# An antibody interface with the UPF0102 protein ELI_05985

A tryptophan on a helix, with leucine, alanine and lysine close by, marked the antibody's site on the UPF0102 protein ELI_05985 from Erythrobacter litoralis. All structures and binding changes described here were computed predictions, not measurements.

Target sequence: MKRQIAERSGRDGERRAALWLRAKGWSILAQRVKTPRGEIDLVAKRGKLVAFVEVKWRKTRAELDHAIDEYRLSRVAAAAEAIAHDYAQDGEDYRIDVILLAPGSFPRHIANAWQP

Starting antibody Fv: VH: QVQLVQSGAEVKKPGSSVKVSCKASGGNSLLFVINWVRQAPGQGLEWMGGILPALDWTNYAQKFQGRVTITADKSTSTAYMELSSLRSEDTAVYYCARAPEELADEDAVLGVWGQGTTVTVSS VL: QSVLTQPPSASGTPGQRVTISCSGSSSNLRYYTINWYQQLPGTAPKLLIYDNNKRPSGVPDRFSGSKSGTSASLAISGLQSEDEADYYCAASYRSSPNLVFGGGIKLTVL

Folding the sequences together gives this model.
Amino acid sequence: MKRQIAERSGRDGERRAALWLRAKGWSILAQRVKTPRGEIDLVAKRGKLVAFVEVKWRKTRAELDHAIDEYRLSRVAAAAEAIAHDYAQDGEDYRIDVILLAPGSFPRHIANAWQP
Amino acid sequence: QVQLVQSGAEVKKPGSSVKVSCKASGGNSLLFVINWVRQAPGQGLEWMGGILPALDWTNYAQKFQGRVTITADKSTSTAYMELSSLRSEDTAVYYCARAPEELADEDAVLGVWGQGTTVTVSS
Amino acid sequence: QSVLTQPPSASGTPGQRVTISCSGSSSNLRYYTINWYQQLPGTAPKLLIYDNNKRPSGVPDRFSGSKSGTSASLAISGLQSEDEADYYCAASYRSSPNLVFGGGIKLTVL
């Protein structure tokens, strides 16, 4: 059996998340966006809604049980707020979403994962 | 209005295979995971696996890994579930199901169901 | 491994409120989203509740769902004779590719 090269990498997780979002009708506006308050994995838009997406990839399904961290999401929300004006125009909304990925599963999309 | 229409009832012998079809009409079913769920007589519901046709991504329940193959024909909006090496305990009603149109991001929410296909495995 | 447990049966009389439960065999349903399905005899299941407590269009508000700790509940208020059916909880667990169904509960309306 071939040894898996670093397939656990964040790039593979982000690529799969982007493919899944596109299949669900989202446009991917940006990837791995650096901001003064942190990095955002994906920026996606569908209709008038912009999602700033945190992608959590784990190499086992069990490790996903603890993948969501409220402190981490608050930092992603701060980063999104810093750049929201570049992506969500007047009359458009934005939110923070999470996509969970592991081998052998379909992506799990958690909409509106940050609610202060 | 989305509908899922399944192929007709089948009677099969042990050791053979069955292939059930699930044709979608209305909506945009290529963008939804098509799930397969079975129900043996007098028993509960059991998820078998699913496919996202737009990406040709499949996942199977561990119990059926190696015996089930799920495919899709995008040109006809039809998904297929093939179960091989049939045994009498595979006698069941087989359903396809997907999320309702308004919940495209929630593939595990089974809001649209096919009518079911009865498969009887008998000698 | 996640196994959802439901009592095999429940009963009620017209007009009563009945609560149907679903318990996880694993330590914490916090990581689960619970959906509820109704199955009338000889028919395909019908979605009643999704995302723990949300109703799809066309489902009456006398059906309600909740989730707490290690269990989830479906409540039916104003019980009617046509509510006699099998009811299934289903879990979508973050770390599993499987949809997991409870064993089902037969509700009898007396």

Numbering is sequential along each chain. Antibody residues are labelled heavy or light, and unlabelled residues belong to the target. Each variant was made from the parent, the best design up to that point.

At the start, heavy L55 and heavy W57 lay against the helix carrying W20, while heavy D105 and heavy D107 formed salt bridges with R46 and K24, respectively. The light chain reached toward R61, D65 and R108.

## The light CDR3 loop near R61

Light R94->I + S95->T + P97->T was expected to strengthen the complex slightly, and became the parent. The edited residues gave up their packing against L100, R61 and S105 and a hydrogen bond to D65. Elsewhere, heavy L55 reached W20 and light R30 paired with E70, so the benefit may have been indirect.

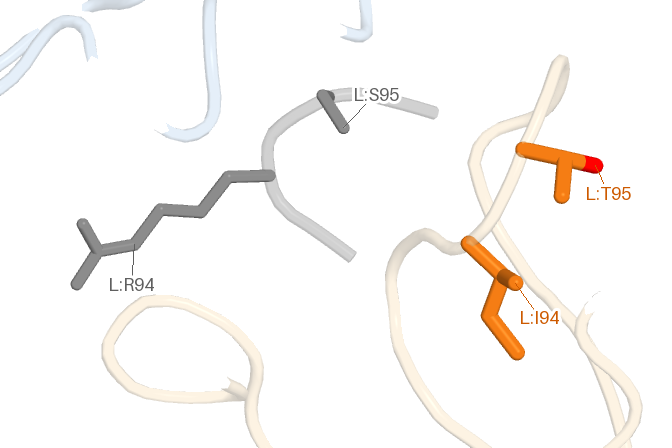
Light R94->I + S95->T, with the old binder laid onto the new pose, old side chains gray and new ones orange; target residues, blue in other close-ups, were too distant to draw. These views use one predicted model apiece and draw its polar contacts as dashes; the text goes by what most predictions agree on, which may be fewer bonds.

## The heavy chain around W20 and R46

With heavy F32->Q + D105->E, predicted binding deteriorated. Heavy position 32 only grazed K24 in either form. The longer glutamate kept the R46 salt bridge and H109 packing but lost the hydrogen bond to W26, and the pose moved, suggesting that charge alone was insufficient.

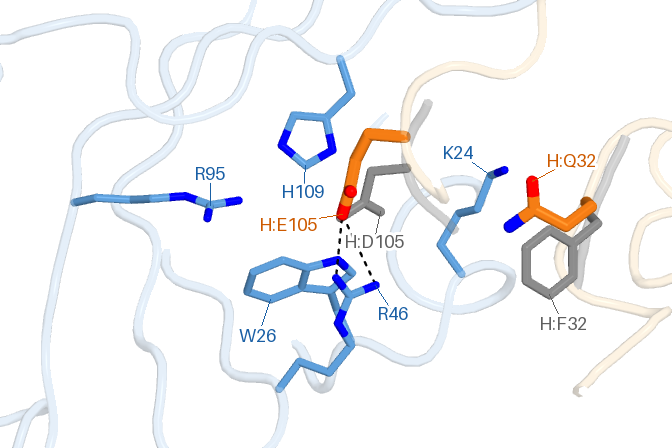
Heavy F32->Q + D105->E beside target K24, W26, R46 and H109.

For heavy L55->Y, the computed verdict was unfavorable. Tyrosine still met L19 and A23, and its backbone bonded to K2, but both it and heavy V33 lost contact with W20. The smaller, branched leucine apparently fitted this hydrophobic face better.

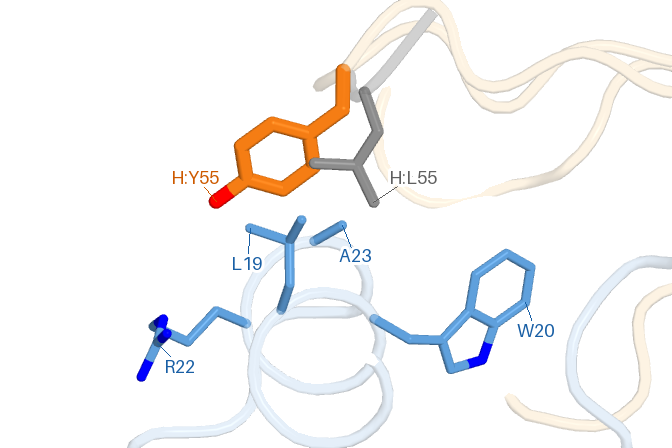
Heavy L55->Y beside target L19, W20 and A23.

When heavy W57->Y + D105->Q was made, modelled recognition deteriorated sharply. The tryptophan had spanned R16, L19, W20 and P107, whereas tyrosine turned to S105 and F106. Neutral glutamine reduced the R46 salt bridge to a hydrogen bond and lost W26 and H109. Either edit could have been costly.

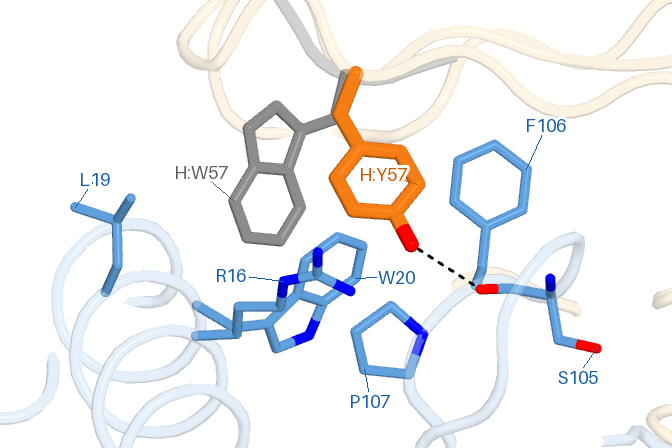
Heavy W57->Y among target R16, L19, W20 and F106.

Heavy L31->S was expected to strengthen the complex, and was carried forward. Serine kept the backbone hydrogen bond to K24 and added a bond to the backbone of A23. A small hydroxyl probably suited this helix end better than leucine, whose side chain cannot form hydrogen bonds.

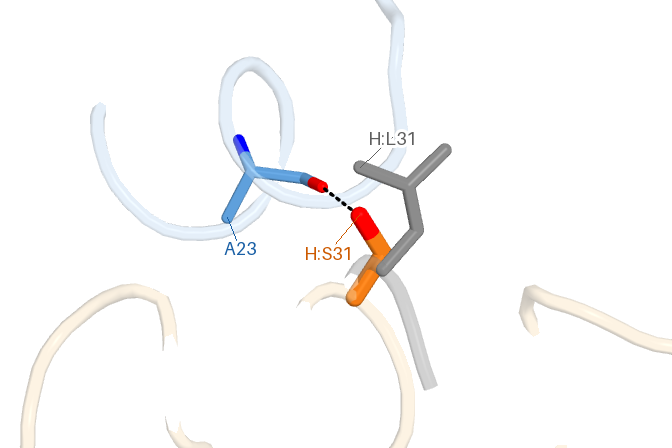
Heavy L31->S beside target A23.

## The F106 loop and the D65 patch

With light N98->I, predicted binding persisted about unchanged, and the parent stayed. Asparagine had rested on S105 and bonded to the F106 backbone, while isoleucine made no lasting contact. Those interactions were perhaps dispensable, or offset by new heavy-chain bonds to K2.

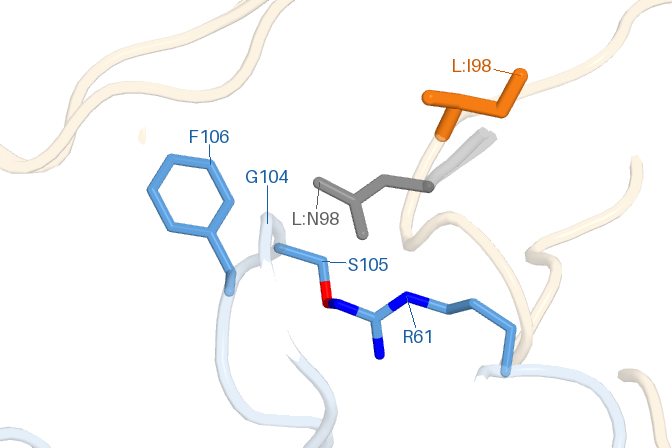
Light N98->I near target G104, S105 and F106.

For heavy G50->W + heavy D105->H + light R30->N, the computed verdict was strongly unfavorable. Tryptophan added bulk against S105 and F106, histidine lay on H109 and A111 without bonding to W26 or R46, and asparagine exchanged the E70 salt bridge for a bond to the D65 backbone. The binder also shifted, and the cost could not be assigned to one edit.

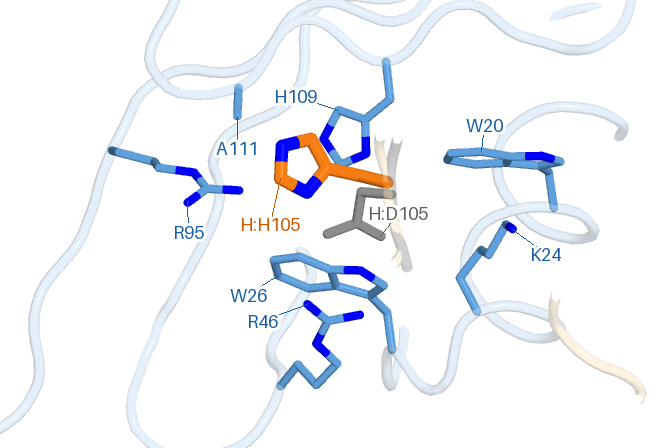
Heavy D105->H among target W26, R46, H109 and A111.

When light Y93->K was made, modelled recognition continued essentially unaltered, and the edit was not kept. Where tyrosine had only skimmed the surface, lysine paired with D65 and bonded through its backbone to R108. Lost contacts between heavy N59 and G104 and S105 may have cancelled that gain.

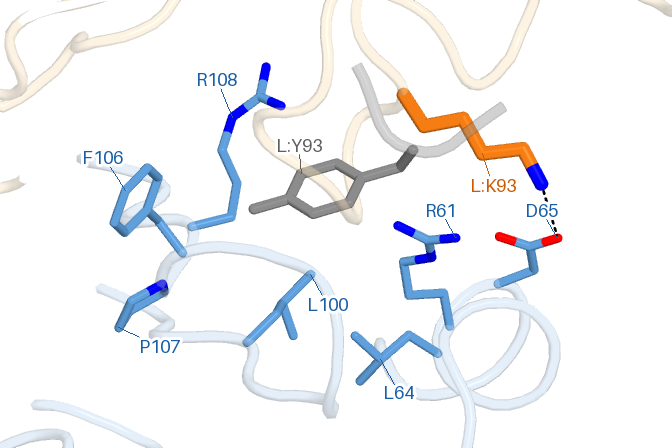
Light Y93->K near target R61, D65 and R108.

Heavy W57->Y + light Y93->D + light T97->F was expected, with some doubt, to weaken the complex. Aspartate formed a salt bridge with R61 and phenylalanine met F106. Tyrosine lay against W20 and F106 but lost R16, L19 and P107, which the light-chain gains seemed not to repay.

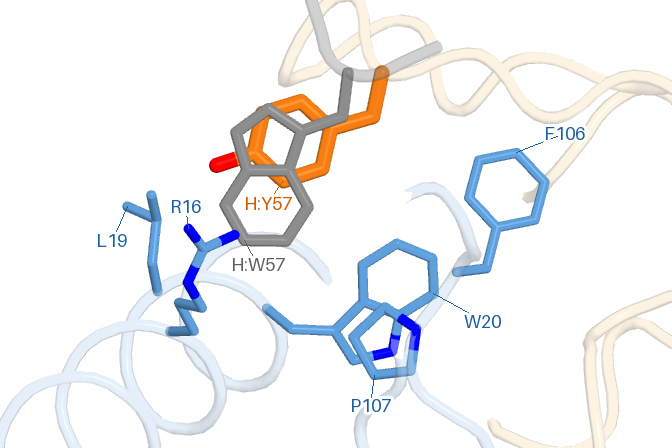
Heavy W57->Y beside target R16, W20, F106 and P107.

## The heavy CDR2 loop against the helix

With heavy L52->M, predicted binding stayed about level. Methionine rested on W20 just as leucine had, consistent with an exchange between similarly sized hydrophobic side chains.

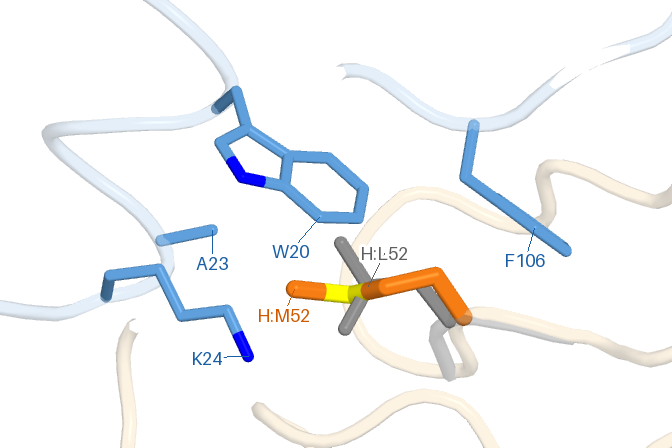
Heavy L52->M near target W20 and F106.

For heavy L52->F, the computed verdict was neutral, so the parent kept leucine. The ring reached A23, K24 and F106 as well as W20, while heavy W57 lost L19, as it had with methionine. There appeared to be room for more bulk but no reward for it.

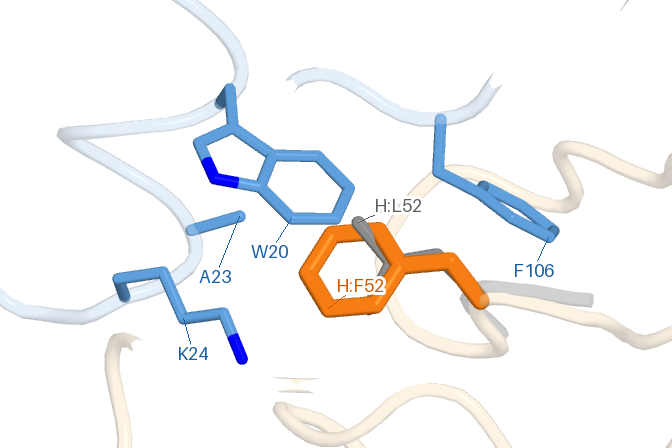
Heavy L52->F among target W20, A23, K24 and F106.

When heavy W57->V + light Y93->W was made, modelled recognition deteriorated greatly. Valine reached only F106, and the pose changed, although the new light-chain tryptophan met R61 and R108. Valine was probably too short to bridge helix and loop as the indole ring had.

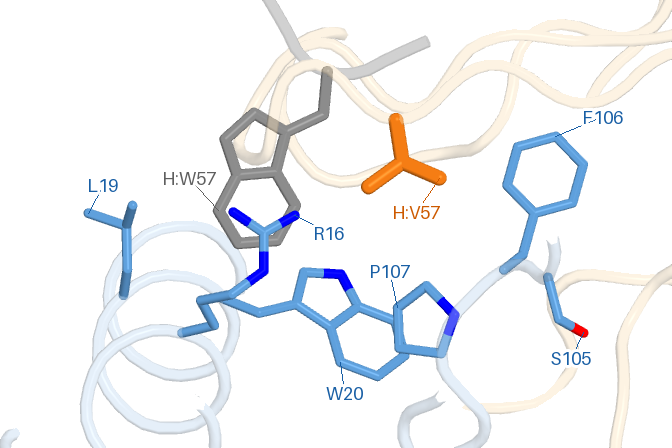
Heavy W57->V among target R16, L19, W20, F106 and P107.

## The K24 edge and the R108 strand

Heavy A104->I + light Y31->R was expected to strengthen the complex, and became the parent. Isoleucine kept the backbone bond to K24 and added packing against that lysine, whose long aliphatic stem suits a hydrophobic neighbor. Arginine left the tyrosine's contacts with I68 and I110 and merely brushed D65, while light S96 and light T97 gained bonds to S105. Neither edit was tested alone.

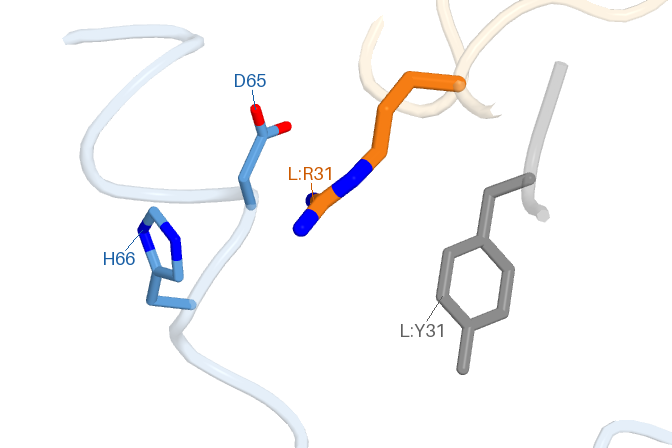
Light Y31->R near target D65 and H66, with the old binder laid onto the new pose.

With light Y93->K + I94->R + T97->P, predicted binding remained much the same, and the parent stood. Lysine replaced a hydrogen bond to D65 with a salt bridge, and arginine engaged R108 and I110, which isoleucine had scarcely reached. Proline traded S105 and R108 for F106. The loop seemed to have several comparable arrangements.

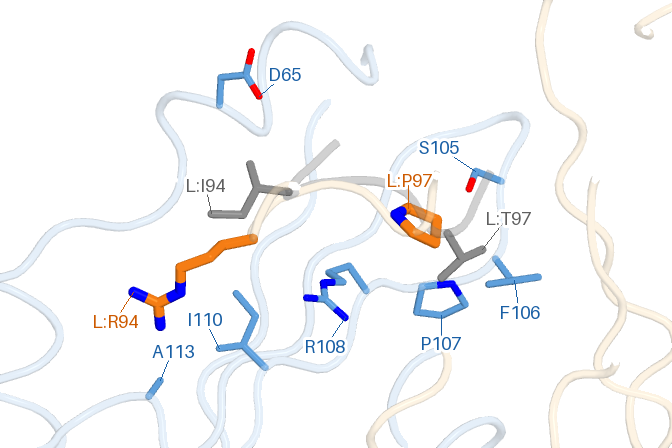
Light I94->R + T97->P near target S105, F106, R108 and I110.

## Between W20 and F106

When heavy L52->S + heavy W57->Y + light S92->Y was made, modelled recognition deteriorated. Heavy S52 still touched W20, but heavy Y57 left R16, L19 and W20 for Q4, I5 and the F106 loop. Light Y92 lost serine's hydrogen bond to R108, and other light-chain bonds to that arginine disappeared too. Both regions may have contributed.

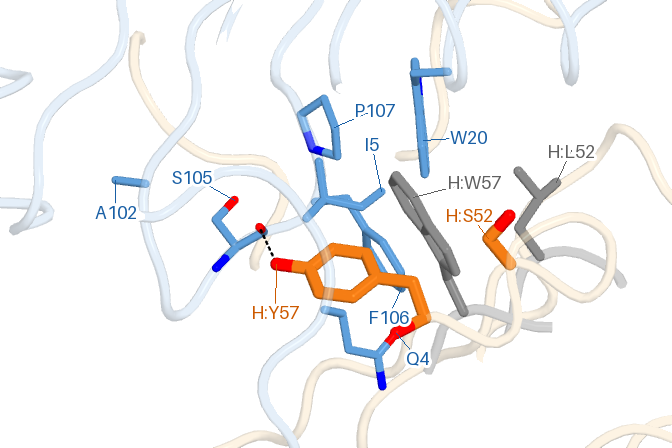
Heavy L52->S + W57->Y near target Q4, I5, W20 and F106.

Heavy I51->V was expected to leave the complex about unchanged, and was not retained. Both side chains only grazed F106, so removing a methyl group presumably disturbed little.

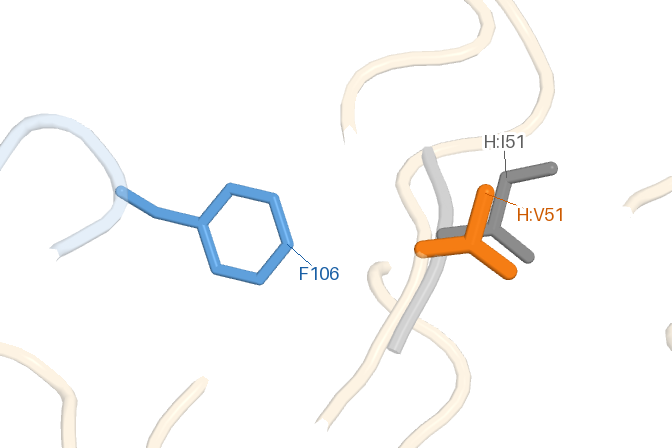
Heavy I51->V near target F106.

With heavy V33->M + light T95->D, predicted binding deteriorated. Methionine kept F106 but lost W20, as did heavy L52 and heavy L55 lose their W20 contacts. Aspartate exchanged threonine's packing against L64, D65 and L100 for a backbone bond to R61. A negative charge plausibly suited that partly hydrophobic, partly acidic patch poorly, though the two effects were not separated.

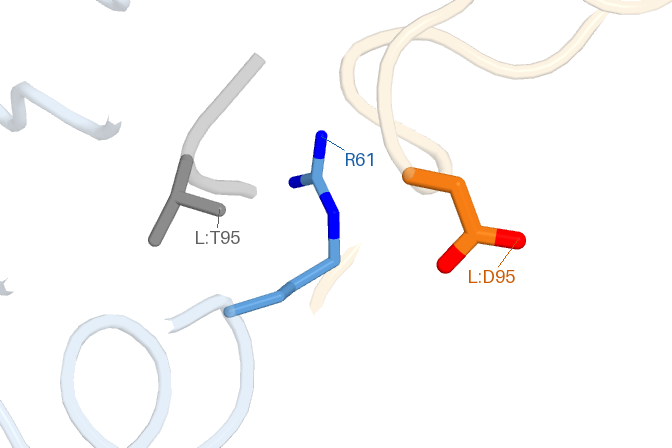
Light T95->D near target R61, with the old binder laid onto the new pose.

## The interface as a whole

The best design carried heavy L31->S + A104->I and light Y31->R + R94->I + S95->T + P97->T. It was predicted to bind far better than the start, and its interface was modelled with confidence.

Its sequence: VH: QVQLVQSGAEVKKPGSSVKVSCKASGGNSLSFVINWVRQAPGQGLEWMGGILPALDWTNYAQKFQGRVTITADKSTSTAYMELSSLRSEDTAVYYCARAPEELIDEDAVLGVWGQGTTVTVSS VL: QSVLTQPPSASGTPGQRVTISCSGSSSNLRRYTINWYQQLPGTAPKLLIYDNNKRPSGVPDRFSGSKSGTSASLAISGLQSEDEADYYCAASYITSTNLVFGGGIKLTVL

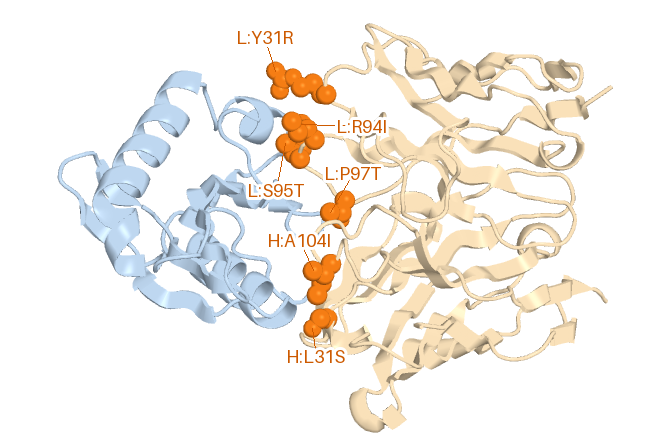
The whole final complex, with the target pale blue, the binder pale orange and side chains differing from the start as orange spheres.

The predictions favored a hydrophobic cluster around W20, with tryptophan at heavy 57, leucine at heavy 55, valine at heavy 33, and leucine, methionine or phenylalanine at heavy 52. Near A23 and K24 they favored serine at heavy 31, and the best design also held K24 with heavy I104 and heavy D107. Aspartate at heavy 105 was the only residue tried there that bonded to both W26 and R46. The light CDR3 loop was more tolerant, though the preferred arrangement kept small hydroxyl side chains at light 92, for R108, and light 95, near L64 and D65.

The predictions argued against tyrosine at heavy 55 and, more broadly, against stripping packing from W20. They also disfavored every variant that replaced heavy W57 or heavy D105, although those edits always came with others. Extra salt bridges from light 93 brought no predicted advantage.